The starting design was a nanobody modelled against a response regulator receiver domain-containing protein from Polaribacter. It sat with CDR1, CDR2 and part of its framework against a helix, while CDR3 reached over to the neighboring strand.

Target sequence: MLQKKVKILLIENDEMEIFKFKRALSSKFSDFTIIFANNGKEALSILENCFPDIILLDLNMPDINGFDFLTNVKNLSQIKHIPIIVLTTSNNINDIKKCYKLGIAGYLLKSLNDEDYLIKINKIMKYWSVNDFIRK

Starting nanobody: QVQLQESGGGLVQAGGSLRLSCAASGSSISLYDMGWYRQAPGKEREFVAAILTSGGTIYRDSVKGRFTISRDNAKNTVYLQMNSLKPEDTAVYYCAAYEFVYPGITVYWGQGTQVTVSS

Folding the sequences together gives this model.
């Protein structure tokens, strides 16, 4: 029974991208709650006391090592089960392979226009809204 | 809780200009990302423009270069300057304020103001 809102941790440092995500959720999805982190260090600090159902990770942040974040989560037994979906502008096959070796649940290219971005976010939210999660 | 009241709509010929105002009460607009949306009859409400707390601005592609969003924190008011208006800009225009309070996002809406652009 999905009576509680799905908790999302978004790891993104660009305020324009954060606003696009806020807009995508607020226009169509009231069954989600969202936590923001501006980098991997902040995200790990949040994860000490808050357990989201899914993590959306932007690898496009020039001063964050998203691969270090993935490695750290994989090594932490209390949170390694949380699905991580990567959102990035990189279509580099080596980045894709590296992320999947680190156990991500999905790798999605960011769209260059807002309409395509909204469609992708809608598809992600629809899929995860019917999932069961490990909670507690 | 912020309350929003739009004004400045009306009838204008194609190529004309209008300036919409969104007066806020109950809270300072400096605390919110602010936006304008519009809804034409029989269509879904669509994003037009936003101004973030940082001052950064975002525009729908179809209005970029024609519309300008701005804010005046001292007057607690957000503006939408609409130039080179086209008949397809005809809609009810809504002001929005975005509040993030863990665990959610709340959007506060104004009542809307009608803009009609005649050919």
């Amino acid at each position: 029974m999905l009576q509680k809102k799905v908790k999302i941790l978004l790891i993104e440092n660009d305020e324009m991208e954060i606003f696009k995500f806020k807009r995508a959720l607020s226009s169509k999805f009231s069954d989600f709650t969202i936590i923001f982190a501006n980098n991997g260090k902040e995200a790990l600090s949040i994860l000490e006391n808050c357990f989201p159902d899914i993590i959306l990770l932007d690898l496009n942040m020039p001063d964050i090592n998203g691969f270090d974040f993935l490695t750290n989560v994989k090594n932490l037994s209390q949170i390694k089960h949380i699905p991580i979906i990567v959102l990035t502008t990189s279509n580099n096959i080596n980045d894709i392979k590296k992320c999947y070796k680190l156990g991500i649940a999905g790798y999605l290219l960011k769209s260059l226009n807002d309409e395509d971005y909204l469609i992708k976010i809608n598809k992600i939210m629809k899929y995860w809204s019917v999932n069961d999660f490990i909670r507690k | 809780q912020v309350q929003l009241q739009e004004s400045g709509g009306g009838l204008v010929q194609a190529g004309g200009s209008l300036r919409l105002s969104c007066a806020a009460s109950g809270s300072s607009i400096s605390l919110y990302d602010m936006g304008w949306y519009r809804q034409a009859p029989g269509k879904e409400r669509e994003f037009v423009a936003a101004i973030l707390t940082s001052g950064g601005t975002i525009y729908r592609d179809s209005v970029k270069g024609r519309f300008t969003i701005s804010r005046d924190n001292a007057k607690n008011t957000v503006y939408l300057q609409m130039n080179s208006l086209k008949p397809e800009d005809t809609a009810v225009y809504y002001c929005a304020a975005y509040e993030f309070v863990y665990p959610g996002i709340t959007v506060y809406w104004g009542q809307g103001t009608q803009v009609t652009v005649s050919s």

Every structure and every effect on binding described here was predicted by computation, not measured. Numbering is sequential along each chain and follows no antibody scheme.

The interface centered on the target's Phe19, which was surrounded by the binder's Asp33, Phe47, Ala50, Leu52, Ile58 and Tyr98. Asp33 also formed a salt bridge with target Lys22, and binder Ser54 hydrogen-bonded to target Glu15. From CDR3, Phe100, Tyr102, Pro103 and Ile105 lay along the target strand running from Thr33 to Phe36. This design served as the current lead until a mutant bettered it.

The first mutant combined A50S, L52N, T57V and F100Y. On the target, Ala50 had touched Phe19, Leu52 had covered Glu15, Met16 and Phe19, Thr57 had grazed Met16, and Phe100 had rested on Ile34 and Phe36. Predicted affinity was far lower. No reliable complex emerged, perhaps because two polar side chains made a poor wall around Phe19.

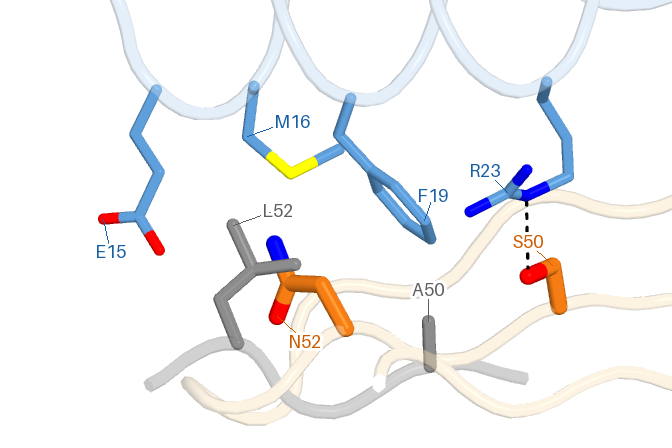
L52N and A50S near target Glu15, Met16, Phe19 and Arg23, with old side chains gray, new ones orange and target residues blue. Throughout, dashed lines are the polar contacts of just the one model drawn; the text counts only contacts that most of the models share.

G56W and I105Y replaced a glycine skimming target Met16 and an isoleucine lying against target Lys22 and Ile34. Computed binding went down. The nanobody had no convincing placement, and either ring may have been too bulky.

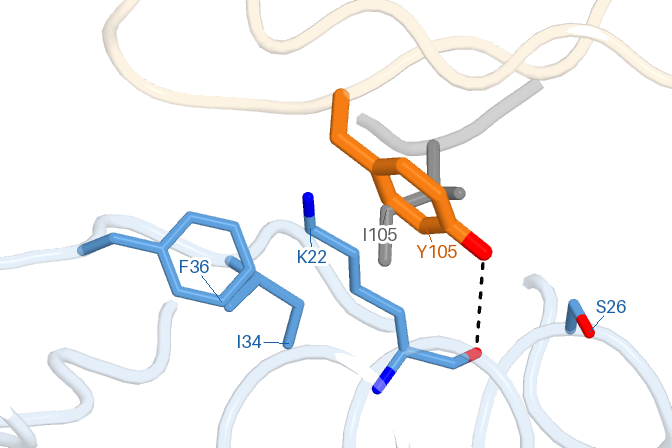
I105Y beside target Lys22, Ser26, Ile34 and Phe36.

I105Y was then paired with Y102A, which removed a ring resting on target Ile35. This mutant was less likely to bind, by the model. Its position was uncertain, and suspicion fell on the shared Tyr105, although that substitution had not been isolated.

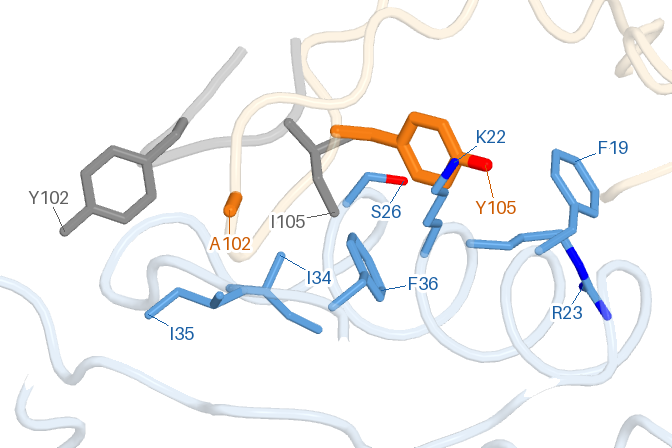
I105Y and Y102A laid onto the earlier pose, near target Lys22, Ile34 and Ile35.

S54E and F100H changed the serine bonded to target Glu15 and the phenylalanine on target Ile34 and Phe36. The pair was computed to be strongly unfavorable. There was no dependable structure to inspect, but placing one glutamate beside another plausibly caused repulsion.

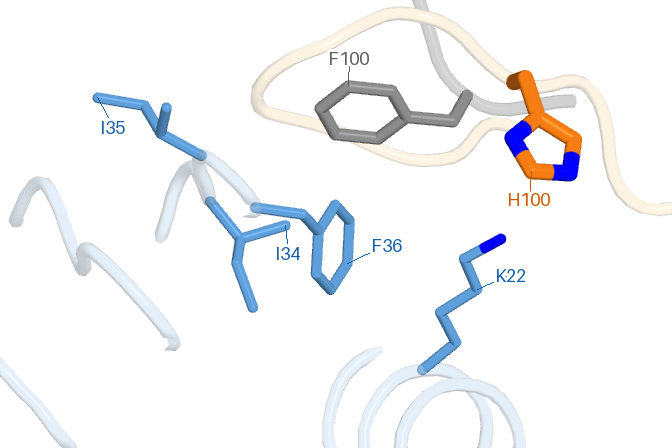
F100H laid onto the earlier pose, with target Lys22, Ile34, Ile35 and Phe36.

A50M, L52I, S54N and T57L reworked the CDR2 surface that had met the target's Glu15, Met16 and Phe19. Computed binding fell steeply. The complex was ill defined; one possibility was that methionine overfilled the space alanine had occupied against Phe19.

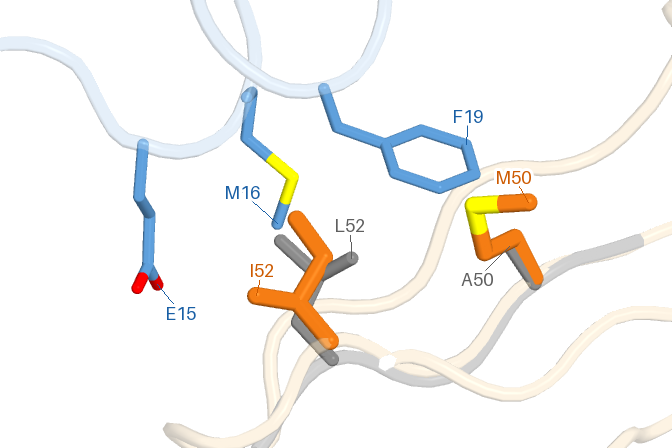
L52I and A50M laid onto the earlier pose, facing target Glu15, Met16 and Phe19.

Next came S28T, Y98W, V101T and P103A. Ser28 and Val101 had lacked steady partners, Tyr98 had touched target Phe19, and Pro103 had leaned on target Thr33 while bonding backbone to backbone with Ile34. Predicted affinity was about unchanged, so the set was not kept. Trp98 contacted target Phe19 and Arg23 and hydrogen-bonded to Ser26, while the Ala103 backbone bonded to target Lys5 instead of Ile34. Contacts with target Met16 and Ile35 were also lost, so gains and losses may have cancelled.

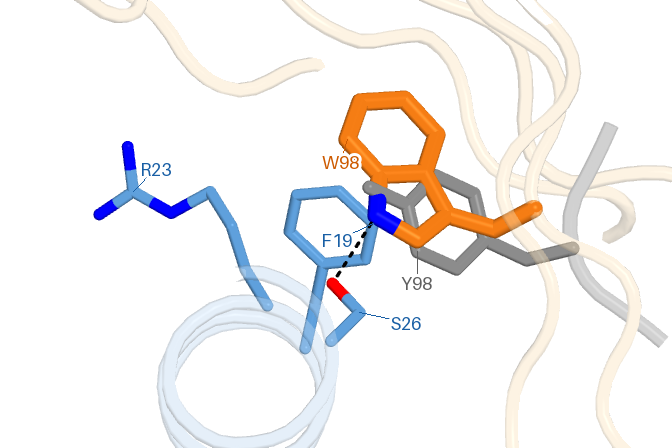
Y98W with target Phe19, Arg23 and Ser26.

Y98W was also tried with F100T, changing the ring on target Phe19 and the ring on target Ile34 and Phe36. Computed binding went up, and this mutant became the current lead. Trp98 stayed on Phe19 and added a hydrogen bond to target Ser26, while Ile105 gained target Leu25. Thr100 merely brushed target Lys22, and Pro103 lost its hold on the strand. An indole offers both a broad face and a hydrogen-bond donor, which probably suited this helix, though the credit belonged to the pair.

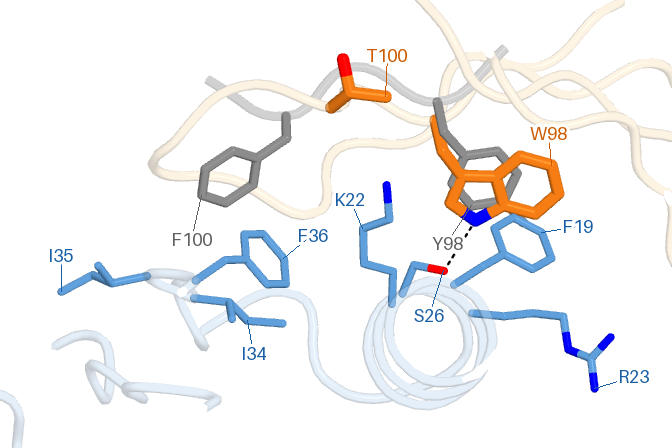
Y98W and F100T among target Phe19, Lys22, Ser26, Ile34 and Phe36.

On that background, A50I and E99I replaced the alanine against target Phe19 and a glutamate just reaching target Lys22. They were predicted to be very harmful. No trustworthy arrangement was found, consistent with a shortage of room at position 50, although losing a negative charge near Lys22 could also have mattered.

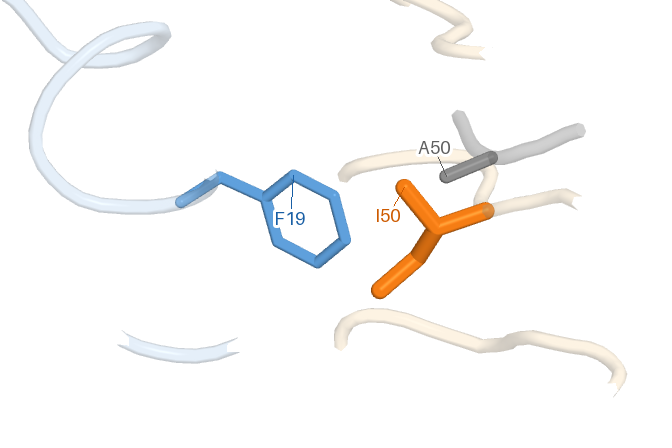
A50I against target Phe19.

S54E and Y102W altered the binder's partners for target Glu15 and Ile35, respectively. Predicted affinity was lower. Trp102 spread across target Ile34, Ile35 and Phe36, but Glu54 traded a hydrogen bond for a like charge beside Glu15, which probably outweighed the extra packing.

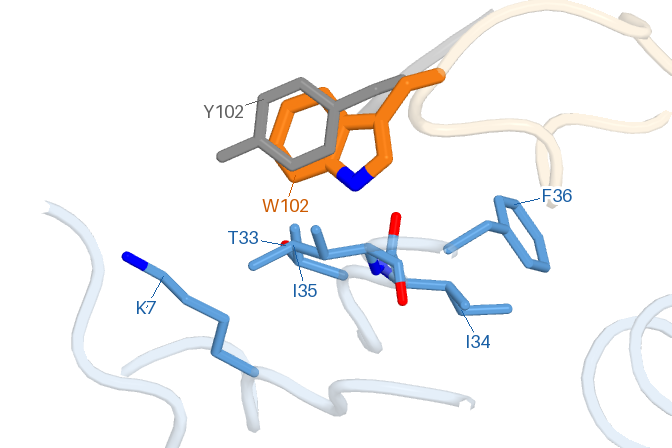
Y102W near target Lys7 and the strand from Thr33 to Phe36.

W98M and Y102F exchanged the tryptophan on target Phe19 and Ser26 and the tyrosine on target Ile35. Computed binding held roughly level, and the current lead stayed. Met98 lost the hydrogen bond but lay against target Phe19, Lys22 and Arg23, while Phe102 only skimmed target Ile34. Flexible nonpolar packing apparently could stand in for the indole.

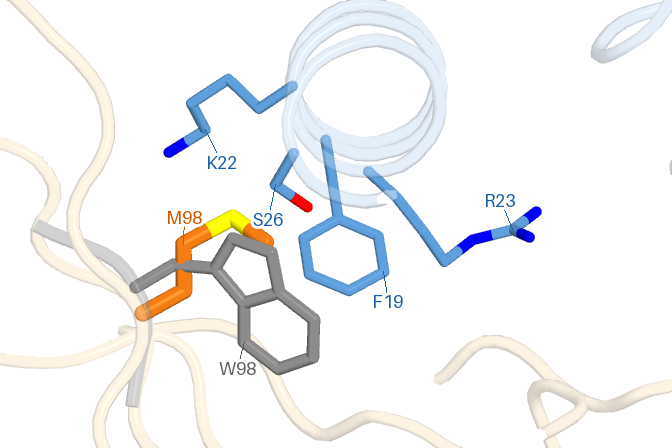
W98M with target Phe19, Lys22, Arg23 and Ser26.

A50Y and I105Y put tyrosines where alanine had met target Phe19 and isoleucine had nestled among target Lys22, Leu25, Ser26 and Ile34. By the model, the mutant was much less likely to bind. It had no well-defined position, as might be expected if large rings crowded snug sites.

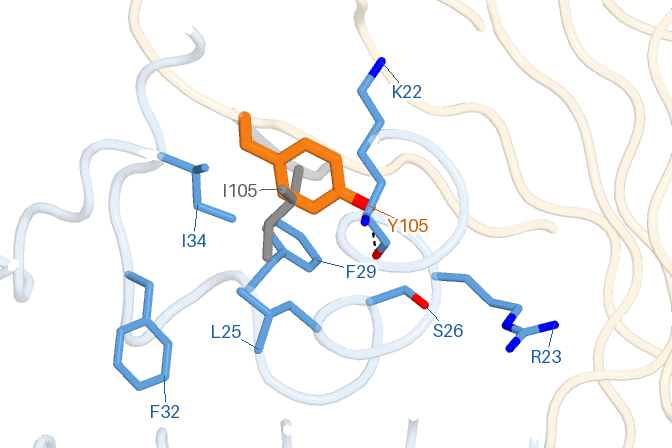
I105Y among target Lys22, Leu25, Ser26, Phe29 and Ile34.

L52F and E99D enlarged the leucine over target Glu15, Met16 and Phe19 and shortened the glutamate near target Lys22. Predicted affinity was much lower. Without a credible complex, contacts could not explain why two such conservative changes cost so much.

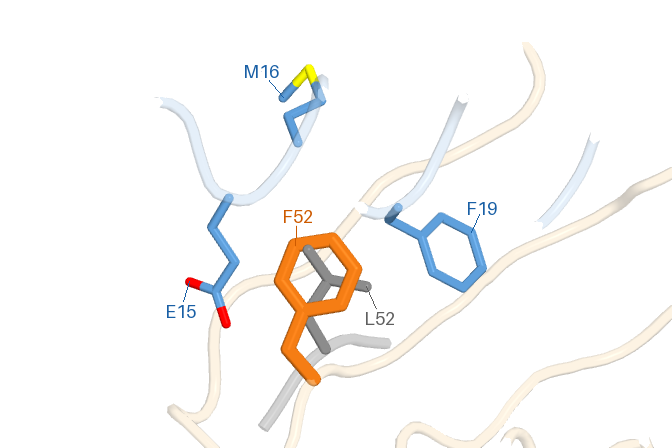
L52F facing target Glu15, Met16 and Phe19.

I58D and P103N replaced an isoleucine on target Met16 and Phe19 and a proline now only loosely touching target Thr33 and Ile34. The pair was computed to be favorable and joined the current lead. Asp58 kept the Met16 contact but sat near the like charge of target Asp114, and Asn103 grazed target Ile34 and Ile35. Trp98 gained target Arg23, while Phe47 left Phe19. These contacts did not readily explain the improvement.

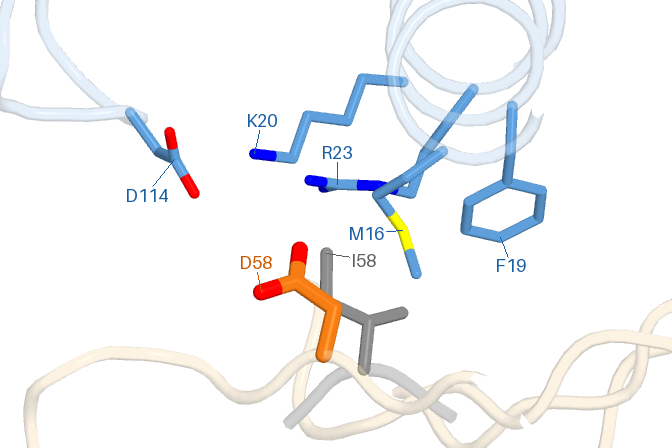
I58D with target Met16, Phe19, Lys20, Arg23 and Asp114.

D33P and L52P changed two residues bordering target Phe19, including the salt-bridge partner of target Lys22. Computed binding dropped sharply. The model could not place the nanobody securely; proline lacks a backbone NH and restricts the chain, so it may have distorted both loops.

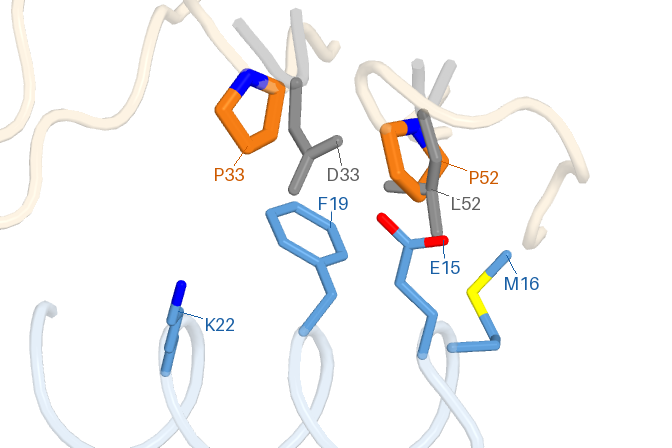
L52P and D33P near target Glu15, Met16, Phe19 and Lys22.

T100L and G104I added nonpolar bulk at two positions that had scarcely reached target Lys22. They were predicted to be harmless but brought no clear gain and were not retained. Leu100 met target Phe36, Ile104 brushed target Lys5 and Thr33, and Asn103 formed a backbone hydrogen bond with target Ile34. More contact with the strand was apparently not enough in itself.

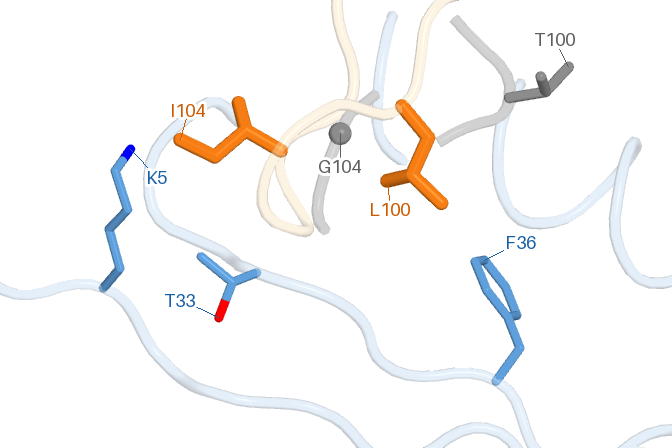
G104I and T100L near target Lys5, Thr33 and Phe36, with the old binder laid onto the new pose.

D33I and L52I replaced the aspartate paired with target Lys22 and the leucine over target Glu15, Met16 and Phe19. Predicted affinity hardly moved, leaving the current lead in place. Ile33 lay against Glu15 and Phe19, Ile52 kept Glu15 and Met16, binder Phe47 returned to Phe19, and binder Thr53 hydrogen-bonded to Glu15. These gains may have offset the loss of the salt bridge and of the bond from Trp98 to target Ser26.

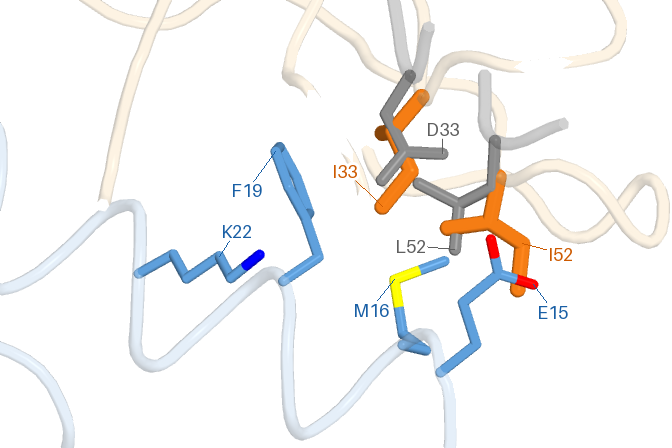
L52I and D33I beside target Glu15, Met16, Phe19 and Lys22.

D33S, S54I, T57M and W98L changed the side chains bonded to the target's Lys22, Glu15 and Ser26, along with the threonine near its Met16. The combination was computed to be highly unfavorable. No clear binding mode remained, possibly because too many polar anchors went at once.

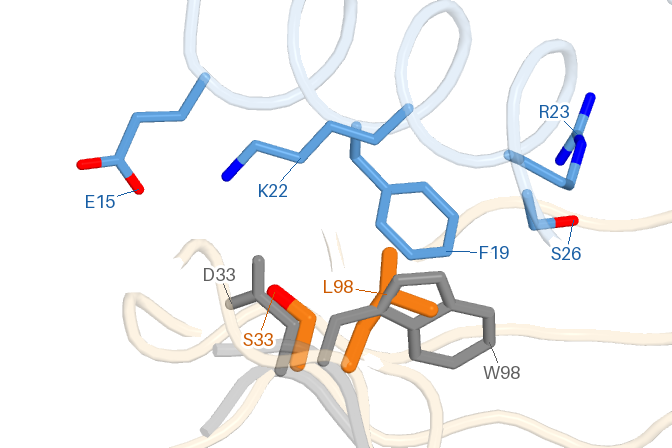
W98L and D33S with target Glu15, Phe19, Lys22, Arg23 and Ser26.

Another mutant carried G56N, Y102E, G104I and T106I. Gly56 had lightly touched target Met16 and Gly104 target Lys22, while Tyr102 and Thr106 had no steady partners. Predicted affinity was higher, and all four substitutions were kept. Asn56 hydrogen-bonded to target Glu15, Ile104 skimmed the strand, Ile106 grazed target Phe29, and Glu102 stayed unengaged. Elsewhere, Asp58 formed a salt bridge with target Arg23, and binder Tyr37 bonded to that arginine's backbone. Phe47 regained target Phe19 as Asp33 left it. The benefit may have come from this wider resettling, and no single substitution could be credited.

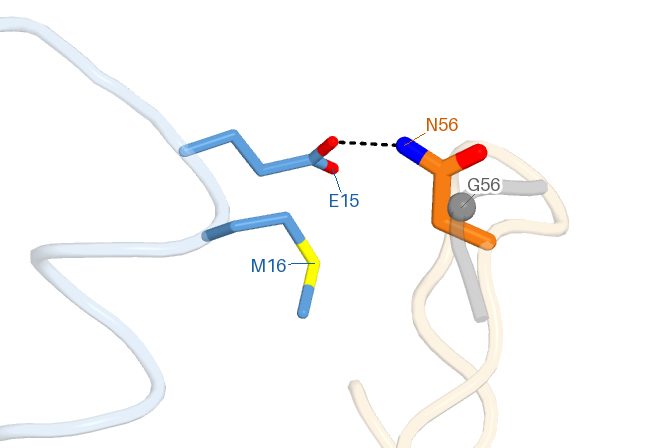
G56N next to target Glu15 and Met16.

That mutant was the best design overall, carrying G56N, I58D, Y98W, F100T, Y102E, P103N, G104I and T106I.

Final nanobody: QVQLQESGGGLVQAGGSLRLSCAASGSSISLYDMGWYRQAPGKEREFVAAILTSGNTDYRDSVKGRFTISRDNAKNTVYLQMNSLKPEDTAVYYCAAWETVENIIIVYWGQGTQVTVSS

Its predicted affinity was far higher than that of the starting design, although the interface was modelled with only moderate confidence. In CDR3, Asn103 hydrogen-bonded to the target's Phe36 backbone and to Glu42, and rested against Ile46. Ile105 paired with the backbone of target Ile34 while its side chain lay among Lys22, Phe29, Ile34 and Phe36.

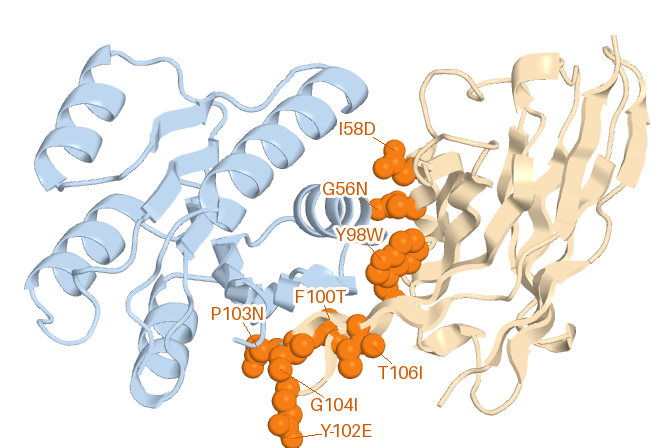
The whole final complex, with the target pale blue, the binder pale orange and side chains that differ from the start as orange spheres.

For this target, the predictions favored a close-fitting nonpolar surround for Phe19, built from the binder's Phe47, a small Ala50, an aliphatic residue at 52, and tryptophan or possibly methionine at 98. Around that core they favored complementary polar groups: neutral hydrogen-bonding side chains at 54 and 56 for target Glu15, and aspartates at 33 and 58 for target Lys22 and Arg23, though the Lys22 bridge was dispensable in one combination. Along the target strand, they favored backbone pairing through Asn103 and Ile105, with no need for aromatic rings at binder positions 100 and 102. They argued against replacing Ala50, putting glutamate at 54 or tyrosine at 105, and introducing prolines at 33 and 52. Each of these accompanied lower predicted affinity whenever it appeared, although always alongside other substitutions.